User: The feature that stands out on this target, the endoribonuclease L-PSP from Coriobacteriia, is an aspartate near the start of a helix, with other acids close by. I have an antibody Fv posed against it, and I want to know what makes the Fv better. Here are the sequences, with residues numbered straight along each chain.
Target: MKYSINAALAPEALGPYSQGTTAGRLVFAAGQVAVREDDPSRLVDGGITEQTERVIQIVSVLLAEAGCTLADVAQTTVYLADLDDLDAMNEVYGRHFVTPAPARSVVEVARLPLGALVEMDCVACR
Starting Fv, HC then LC: VH: EVQLVESGGGLVQPGGSLRLSCAASGFTISRRGMSWVRQAPGKGLEWVSVIHYDGRIYYADSVKGRFTISRHNSKNTLYLQMNSLRAEDTAVYYCARGRKSLRVWGQGTTVTVSS VL: DIVMTQSPSFLSASVGDRVTITCRASQGDEYNDVAWYQQKPGKAPKLLIYAVKILQSGVPSRFSGSGSGTEFTLTISSLQPEDFATYYCQQFDDNNRLTFGQGTKLEIK

The predicted pose of the binder on its target:
Amino acid sequence: MKYSINAALAPEALGPYSQGTTAGRLVFAAGQVAVREDDPSRLVDGGITEQTERVIQIVSVLLAEAGCTLADVAQTTVYLADLDDLDAMNEVYGRHFVTPAPARSVVEVARLPLGALVEMDCVACR
Amino acid sequence: EVQLVESGGGLVQPGGSLRLSCAASGFTISRRGMSWVRQAPGKGLEWVSVIHYDGRIYYADSVKGRFTISRHNSKNTLYLQMNSLRAEDTAVYYCARGRKSLRVWGQGTTVTVSS
Amino acid sequence: DIVMTQSPSFLSASVGDRVTITCRASQGDEYNDVAWYQQKPGKAPKLLIYAVKILQSGVPSRFSGSGSGTEFTLTISSLQPEDFATYYCQQFDDNNRLTFGQGTKLEIK
């Protein structure tokens, strides 16, 4: 049975999708960009470091609604506007996703919403 | 340390050929976009070509059909084969890492095309 | 084909001045793939700003970028003696081409 995640402290889903879903033991977080808490039409100030921190913070909020932490994440997908931001993104990412780390794909995309530098989705297991 | 070092520049007659090399260290070139940019004496920057990590290649119209970008992954080296050279190809040639923006640059190698 | 036009082509200013360089694209870029570079005589260019406004690592905070659509601006908030250089804007377009502006030479009085 599929259920939606509705976390009050995460950005509202502005479209035909859920912030996340659960299906049995699996928890899916929708892809997140680094929007401001006080104004989700805008990104946080700063570059790849600040945006990666904010994206992971939002994902943490979504996972907590389903009873998970970042340690429960089995898979992430990271979308970068520029692969030359990979090392700086990894520095932040590695502080949050400790061993055993999730399986991961990183790709360079043509564009991200709001001109974001990074977007991330994940699958966790509860 | 990330570094790019160009070589292979020199004096060549019109109609001639030259191959430029760019040796990369501190990163793996097959995992990045790599570009060539040139600058004629006293002039601005002109993008020449890019090879992306997935192998897609693009050229400026001014060099298409005459120049070929390539890489040798085990040597971690980018190349620019320049054929049918013209006087207007006279420039300093830079290799750079990037596709959308060019974040790391070499020091350049000079190509002079004259009789 | 996209043309990037910088203004002014030449600029003379004093240490401490606020300096603004403008770059106009002949066609709009909805996704704002614009970068700014500094080049000192005899040296390779150096990236200052990418994605319109994102400061490259190691670049002093007195540099900033802004703009959207067809008009983009590089600002130096308090000019320093080491800022003597030529500045280039650059757009990455939907045809996977990079186009540079013609350059702005900044001379410090």

Expert: That aspartate is the target's D84. In the starting model, R32 in CDR-H1 and R97 in CDR-H3 of the HC both form salt bridges with it. HC R103 pairs with the target's D82 and D85, HC R99 pairs with E108, and LC Y50 hydrogen-bonds to D85. The complexes here are modelled, and shifts in binding are judged from those models; nothing is measured.

User: Take the double mutant HC R97I + LC D29P. Does it gain or lose affinity compared with the template?

Expert: In the template, HC R97 holds D84 through a salt bridge, while LC D29, in CDR-L1, has no steady contact with the target. The mutant is predicted to lose affinity, so the template stays. The model gives no trustworthy placement for either new residue. Isoleucine has no charge to offer D84, which may be part of the problem, but the two edits came together and can't be separated here.

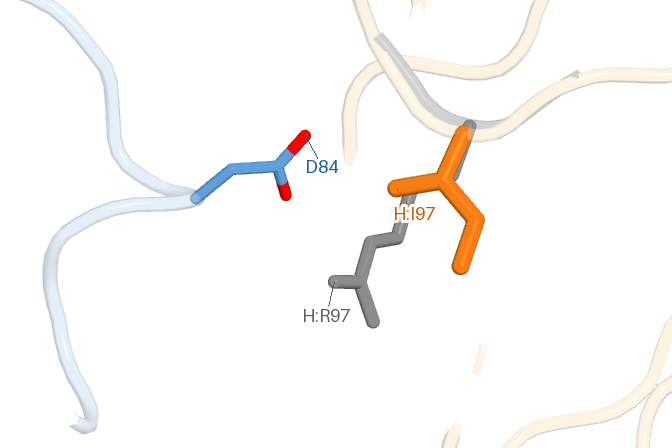
HC R97I laid onto the earlier design's pose, with the old side chain in gray, the new one in orange and the target's D84 in blue. The close-ups each come from a single predicted structure, whose polar contacts are dashed; the discussion ignores those that don't recur across predictions.

User: Next, LC D33S, also in CDR-L1. Is it expected to increase affinity?

Expert: D33 makes no steady contact with the target. Yes, an increase is expected, and D33S joins the template. S33 doesn't touch the target either. Its neighbor LC N32 gains a hydrogen bond to the backbone of the target's G115, while LC Y31 gives up its packing on R111. The new hydrogen bond may account for the gain, though the evidence is indirect.

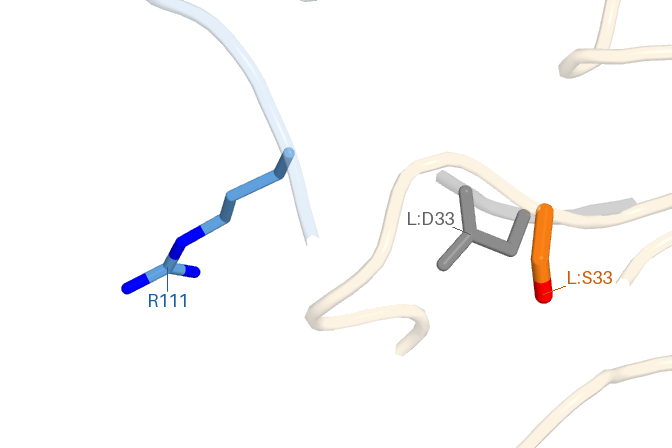
LC D33S near the target's R111.

User: How does binding shift, if at all, with LC Y31K + LC I54P?

Expert: In the current template, Y31 packs on the target's A110, and I54, in CDR-L2, packs on G47 and L117. The predicted shift is downward, and the template is unchanged. K31 finds no steady contact, and P54 keeps L117 but not G47. LC Y50 picks up packing on L117, yet HC R32 and HC R97 both lose their salt bridges with D84. Losing R97's charge pairing is a likely contributor, but neither edit can be blamed alone.

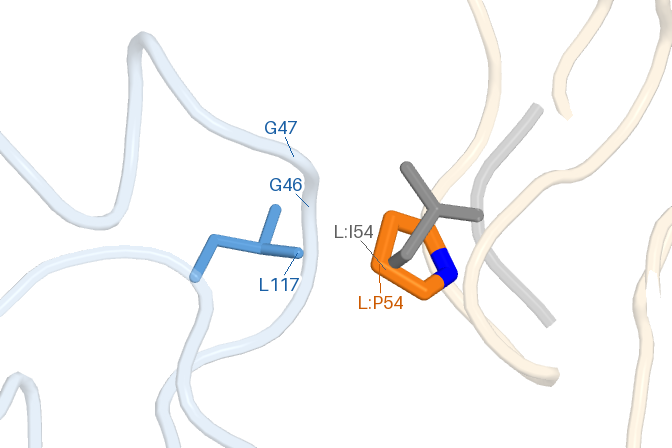
LC I54P near the target's G46, G47 and L117.

User: Now one edit in each chain, HC R99L + LC Y50L. Does this mutant gain or lose affinity?

Expert: HC R99 forms a salt bridge with the target's E108. LC Y50, a framework residue, hydrogen-bonds to D85 and packs on it. The mutant is predicted to lose a great deal of affinity, so both edits are dropped. L99 only grazes D82 and E108, and L50 only grazes L117. HC R103 gains a salt bridge with D84, but HC S101 loses its hydrogen bond to D82. Leucine can neither pair with an acid nor hydrogen-bond through its side chain, which probably hurts at both positions.

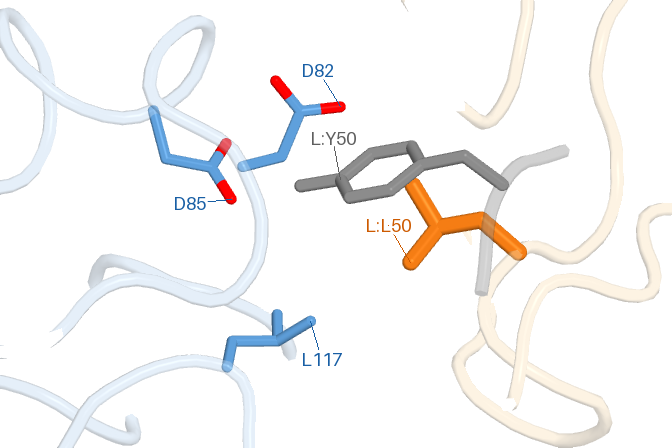
LC Y50L near the target's D82, D85 and L117.

User: HC G98 sits in CDR-H3 between two arginines. Is G98H expected to increase affinity?

Expert: G98 makes only slight contact with D84. No; a large decrease is expected, and the glycine stays in the template. H98 has no reliable placement in the model. This is a single edit, so the predicted loss belongs to it. The likeliest reason is size: histidine puts a bulky ring where glycine has no side chain at all.

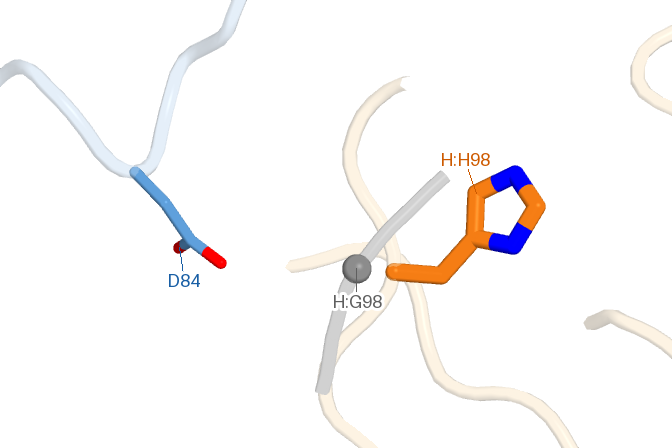
HC G98H laid onto the earlier design's pose, near the target's D84.

User: Back to LC Y50, this time alone. How would Y50W shift binding?

Expert: Y50 still hydrogen-bonds to the target's D85 and packs on it. Binding is predicted to shift sharply downward, and the template keeps its tyrosine. W50 can't be placed with confidence. Tryptophan is aromatic too, but it is larger and lacks tyrosine's hydroxyl, so it may not be able to fill the same role.

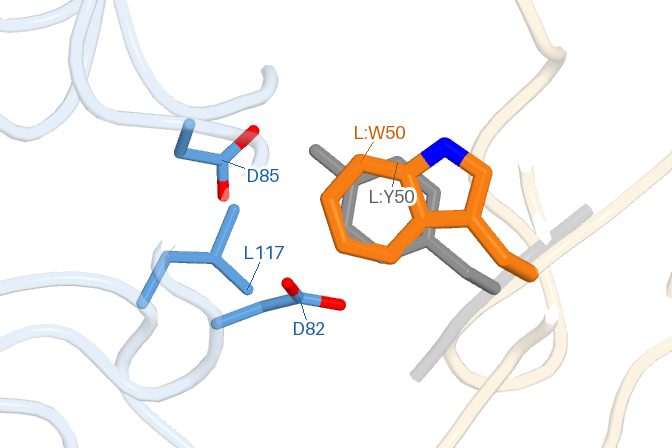
LC Y50W near the target's D82, D85 and L117.

User: And HC R97G on its own, gain or loss?

Expert: R97 packs on D84 and forms a salt bridge with it. The mutant is predicted to lose affinity, and the template stands. G97 makes no steady contact. Other contacts go too: HC K100's packing on A110, HC S101's hydrogen bond to D82, and LC N32's hydrogen bond to the backbone of G115. With no side chain, glycine can't answer the charge on D84, and here that edit stands alone.

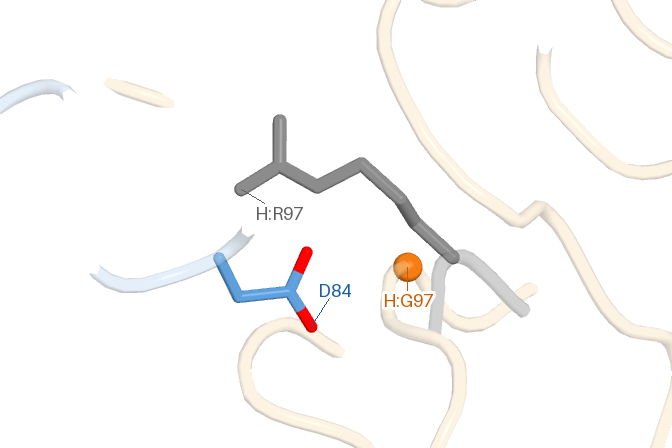
HC R97G near the target's D84.

User: Suppose position 97 keeps a positive charge but position 103 doesn't: HC R97K + HC R103M. Is an increase expected?

Expert: R97 is paired with D84. R103, also in CDR-H3, forms salt bridges with the target's D82 and D85 and also packs on D84. No; a large decrease is expected, and neither edit is kept. Neither K97 nor M103 gets a dependable pose. Methionine can't form R103's salt bridges, which is the plainer suspect, but this pair alone doesn't settle it.

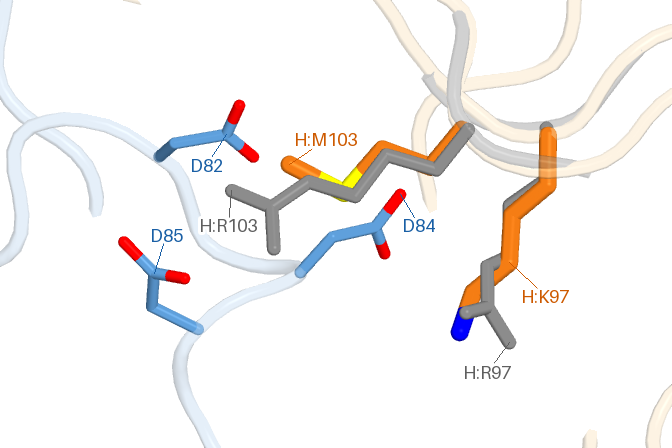
HC R97K and HC R103M laid onto the earlier design's pose, near the target's D82, D84 and D85.

User: If the target is so acidic here, what about a lysine at LC position 50? How does binding shift with Y50K?

Expert: The tyrosine it replaces hydrogen-bonds to D85 and packs on it. The predicted shift is downward, so the template stays as it is. That happens even though K50 forms salt bridges with both D82 and D85. Meanwhile HC R103 trades its salt bridge with D82 for one with D84, and HC R97 loses its packing on D84. Perhaps the new positive charge competes with R103 for the same acids.

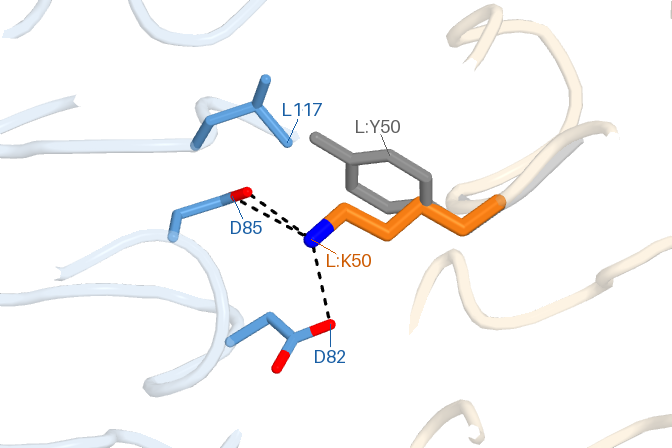
LC Y50K near the target's D82, D85 and L117.

User: A triple mutant now: HC R32Q + HC R97Y + LC I54G. Does it gain or lose affinity?

Expert: R32 and R97 both form salt bridges with D84, and I54 packs on the target's G47 and L117. The mutant is predicted to lose much of its affinity, and the template is kept. The whole pose shifts. Q32 and G54 barely reach the target, and Y97 has no steady contact. HC K100 finds a salt bridge with E108 but gives up its hydrogen bonds to the backbone of V109 and A110. Removing two positive charges that face D84 is a likely cause, though the three edits can't be ranked.

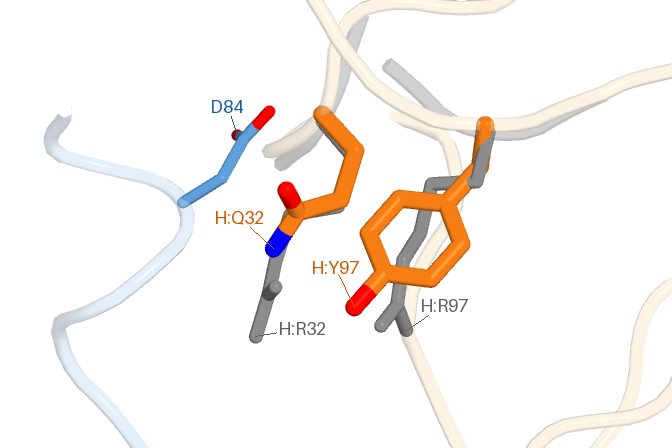
HC R32Q and HC R97Y, with the old binder laid onto the new pose, near the target's D84.

User: Another triple, all in the HC: I29V + R31E + R97K. Is this one expected to increase affinity?

Expert: I29 has no steady contact, R31 lightly touches the target's L83, and R97 packs on D84 and pairs with it. Yes, an increase is expected, and all three edits enter the template. K97 keeps both the packing and the salt bridge with D84, while V29 and E31 behave much as their predecessors did. Elsewhere the contacts thin out: HC R32 loses its salt bridge with D84, and HC K100 its packing on A110. So the contacts don't explain the gain, and no single edit can claim it.

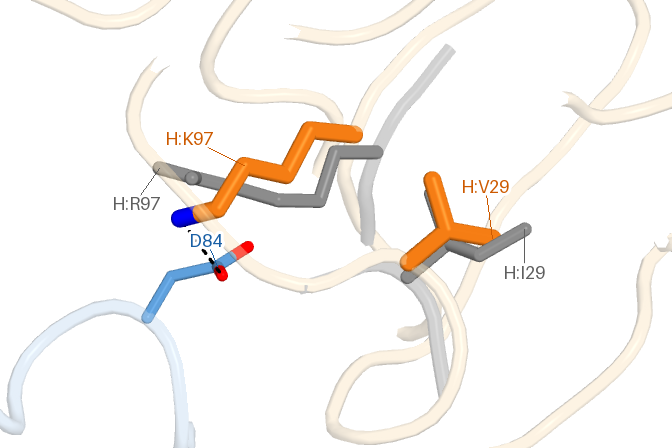
HC R97K and HC I29V near the target's D84.

User: Then HC R103 alone. How does binding shift with R103N?

Expert: R103 has salt bridges with D82 and D85 and packs on D84. Binding is predicted to shift far downward, so R103 remains. The model can't settle on a pose for N103. Asparagine is polar but uncharged, so it can't replace those salt bridges. As a single edit, this also makes the loss of R103 a sufficient explanation for the earlier lysine and methionine pair.

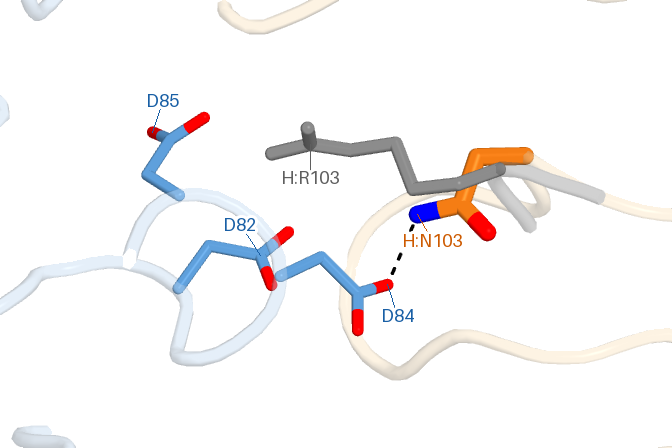
HC R103N near the target's D82, D84 and D85.

User: Over to CDR-L3, with LC F92L + LC D93S. Gain or loss?

Expert: Neither F92 nor D93 has a steady contact with the target. The mutant is predicted to gain affinity, and both edits are carried forward. L92 and S93 don't touch the target either, but nearby LC N95 now packs on A110, and HC K100 packs on A81. The smaller side chains may let the loop settle differently, though which edit matters is unknown.

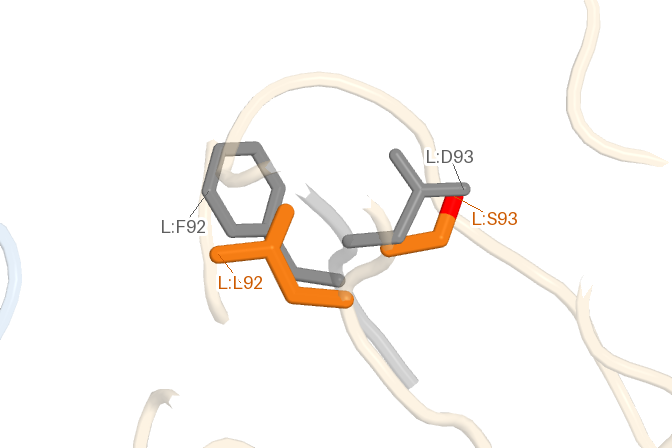
LC F92L and LC D93S, with no target residue close enough to be drawn.

User: HC T28I, in CDR-H1: is an increase expected?

Expert: T28 has no steady contact with the target. No; no real change is expected, so the template keeps its threonine. I28 doesn't reach the target either, which fits a position that sits away from the interface.

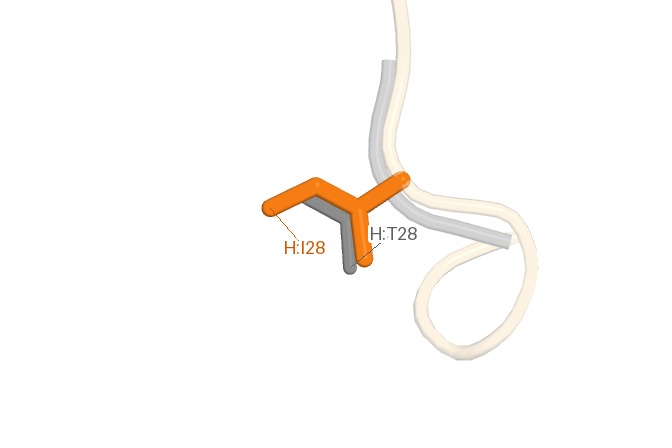
HC T28I, with no target residue close enough to be drawn.

User: How does binding shift with HC S101L + LC N95K?

Expert: S101 hydrogen-bonds to the target's D82, and N95 packs on A110. The predicted shift is strongly downward, and neither edit is adopted. Neither new residue can be placed reliably. Leucine can't make the serine's hydrogen bond, which may contribute, but the effect of K95 can't be separated from it.

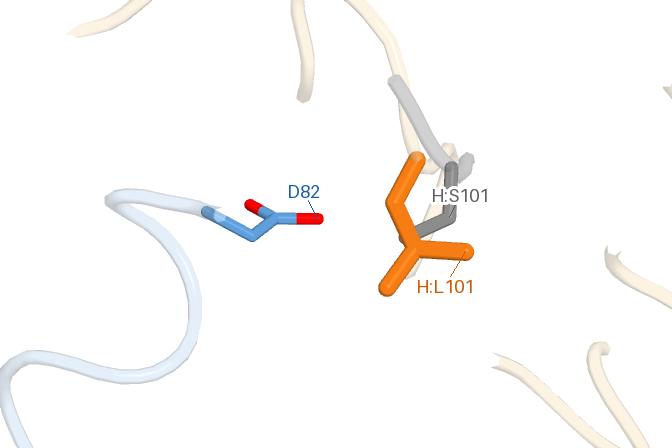
HC S101L laid onto the earlier design's pose, near the target's D82.

User: What if two tyrosines lose only their hydroxyls, HC Y53F + LC Y50F? Does the mutant gain or lose affinity?

Expert: Y53, in CDR-H2, packs on the target's L83, and Y50 hydrogen-bonds to D85 and packs on it. The mutant is predicted to lose affinity heavily, so both tyrosines stay. F53 still packs on L83, but F50 leaves D85 for L117. HC R32 even regains its salt bridge with D84, without rescuing the mutant. The missing hydrogen bond to D85 is the likelier cause, though the pair was not split.

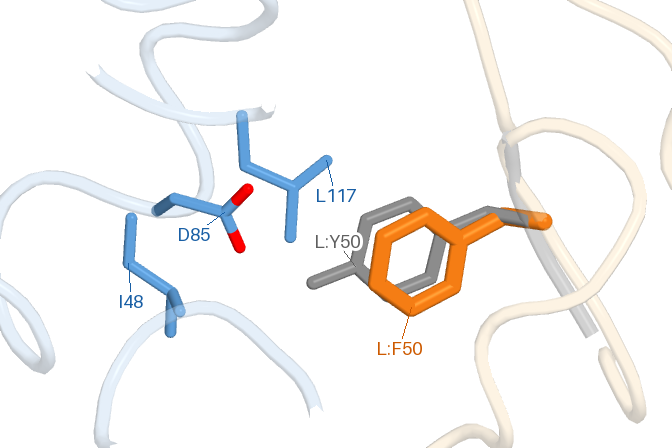
LC Y50F near the target's I48, D85 and L117.

User: So where does the template end up?

Expert: It carries HC I29V + R31E + R97K and LC D33S + F92L + D93S, and it is predicted to bind far better than the starting Fv. This is the best design of the series.
Final Fv, HC then LC: VH: EVQLVESGGGLVQPGGSLRLSCAASGFTVSERGMSWVRQAPGKGLEWVSVIHYDGRIYYADSVKGRFTISRHNSKNTLYLQMNSLRAEDTAVYYCAKGRKSLRVWGQGTTVTVSS VL: DIVMTQSPSFLSASVGDRVTITCRASQGDEYNSVAWYQQKPGKAPKLLIYAVKILQSGVPSRFSGSGSGTEFTLTISSLQPEDFATYYCQQLSDNNRLTFGQGTKLEIK

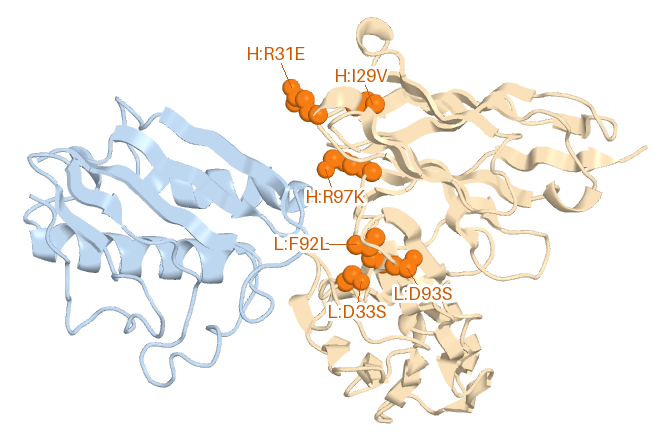
The whole final complex, with the target in pale blue, the binder in pale orange and the side chains that differ from the start as orange spheres.

User: What does this target want from a binder, then?

Expert: The predictions favor positive charge from CDR-H3 against the acidic patch. HC 103 should stay arginine, pairing with D82 and D85; asparagine alone is predicted to be very costly. HC 97 needs a positive side chain for D84. Glycine alone is predicted to weaken binding, while lysine appears in the best design, though it arrived with two other edits. Between them, HC 98 is best left as glycine, since histidine there is predicted to do great harm.

LC 50 favors tyrosine, whose ring and hydroxyl both serve D85. Tryptophan and lysine each fail alone in the predictions, and leucine and phenylalanine fail in pairs. Charge by itself is not enough there.

Other positions are less certain. HC R99 facing E108, HC S101 facing D82, and LC I54 against G47 and L117 all look worth keeping, but they were changed only alongside other edits. HC R32 is similar, and its partner moves: in the final model it pairs with D87 rather than D84.

Residues off the interface can matter too. LC D33S is predicted to help without touching the target, and so is the LC 92 and 93 pair, while HC T28I changes little. The predictions favor keeping the charged and hydrogen-bonding core, avoiding bulk at HC 98, and looking for gains in the loop residues around it.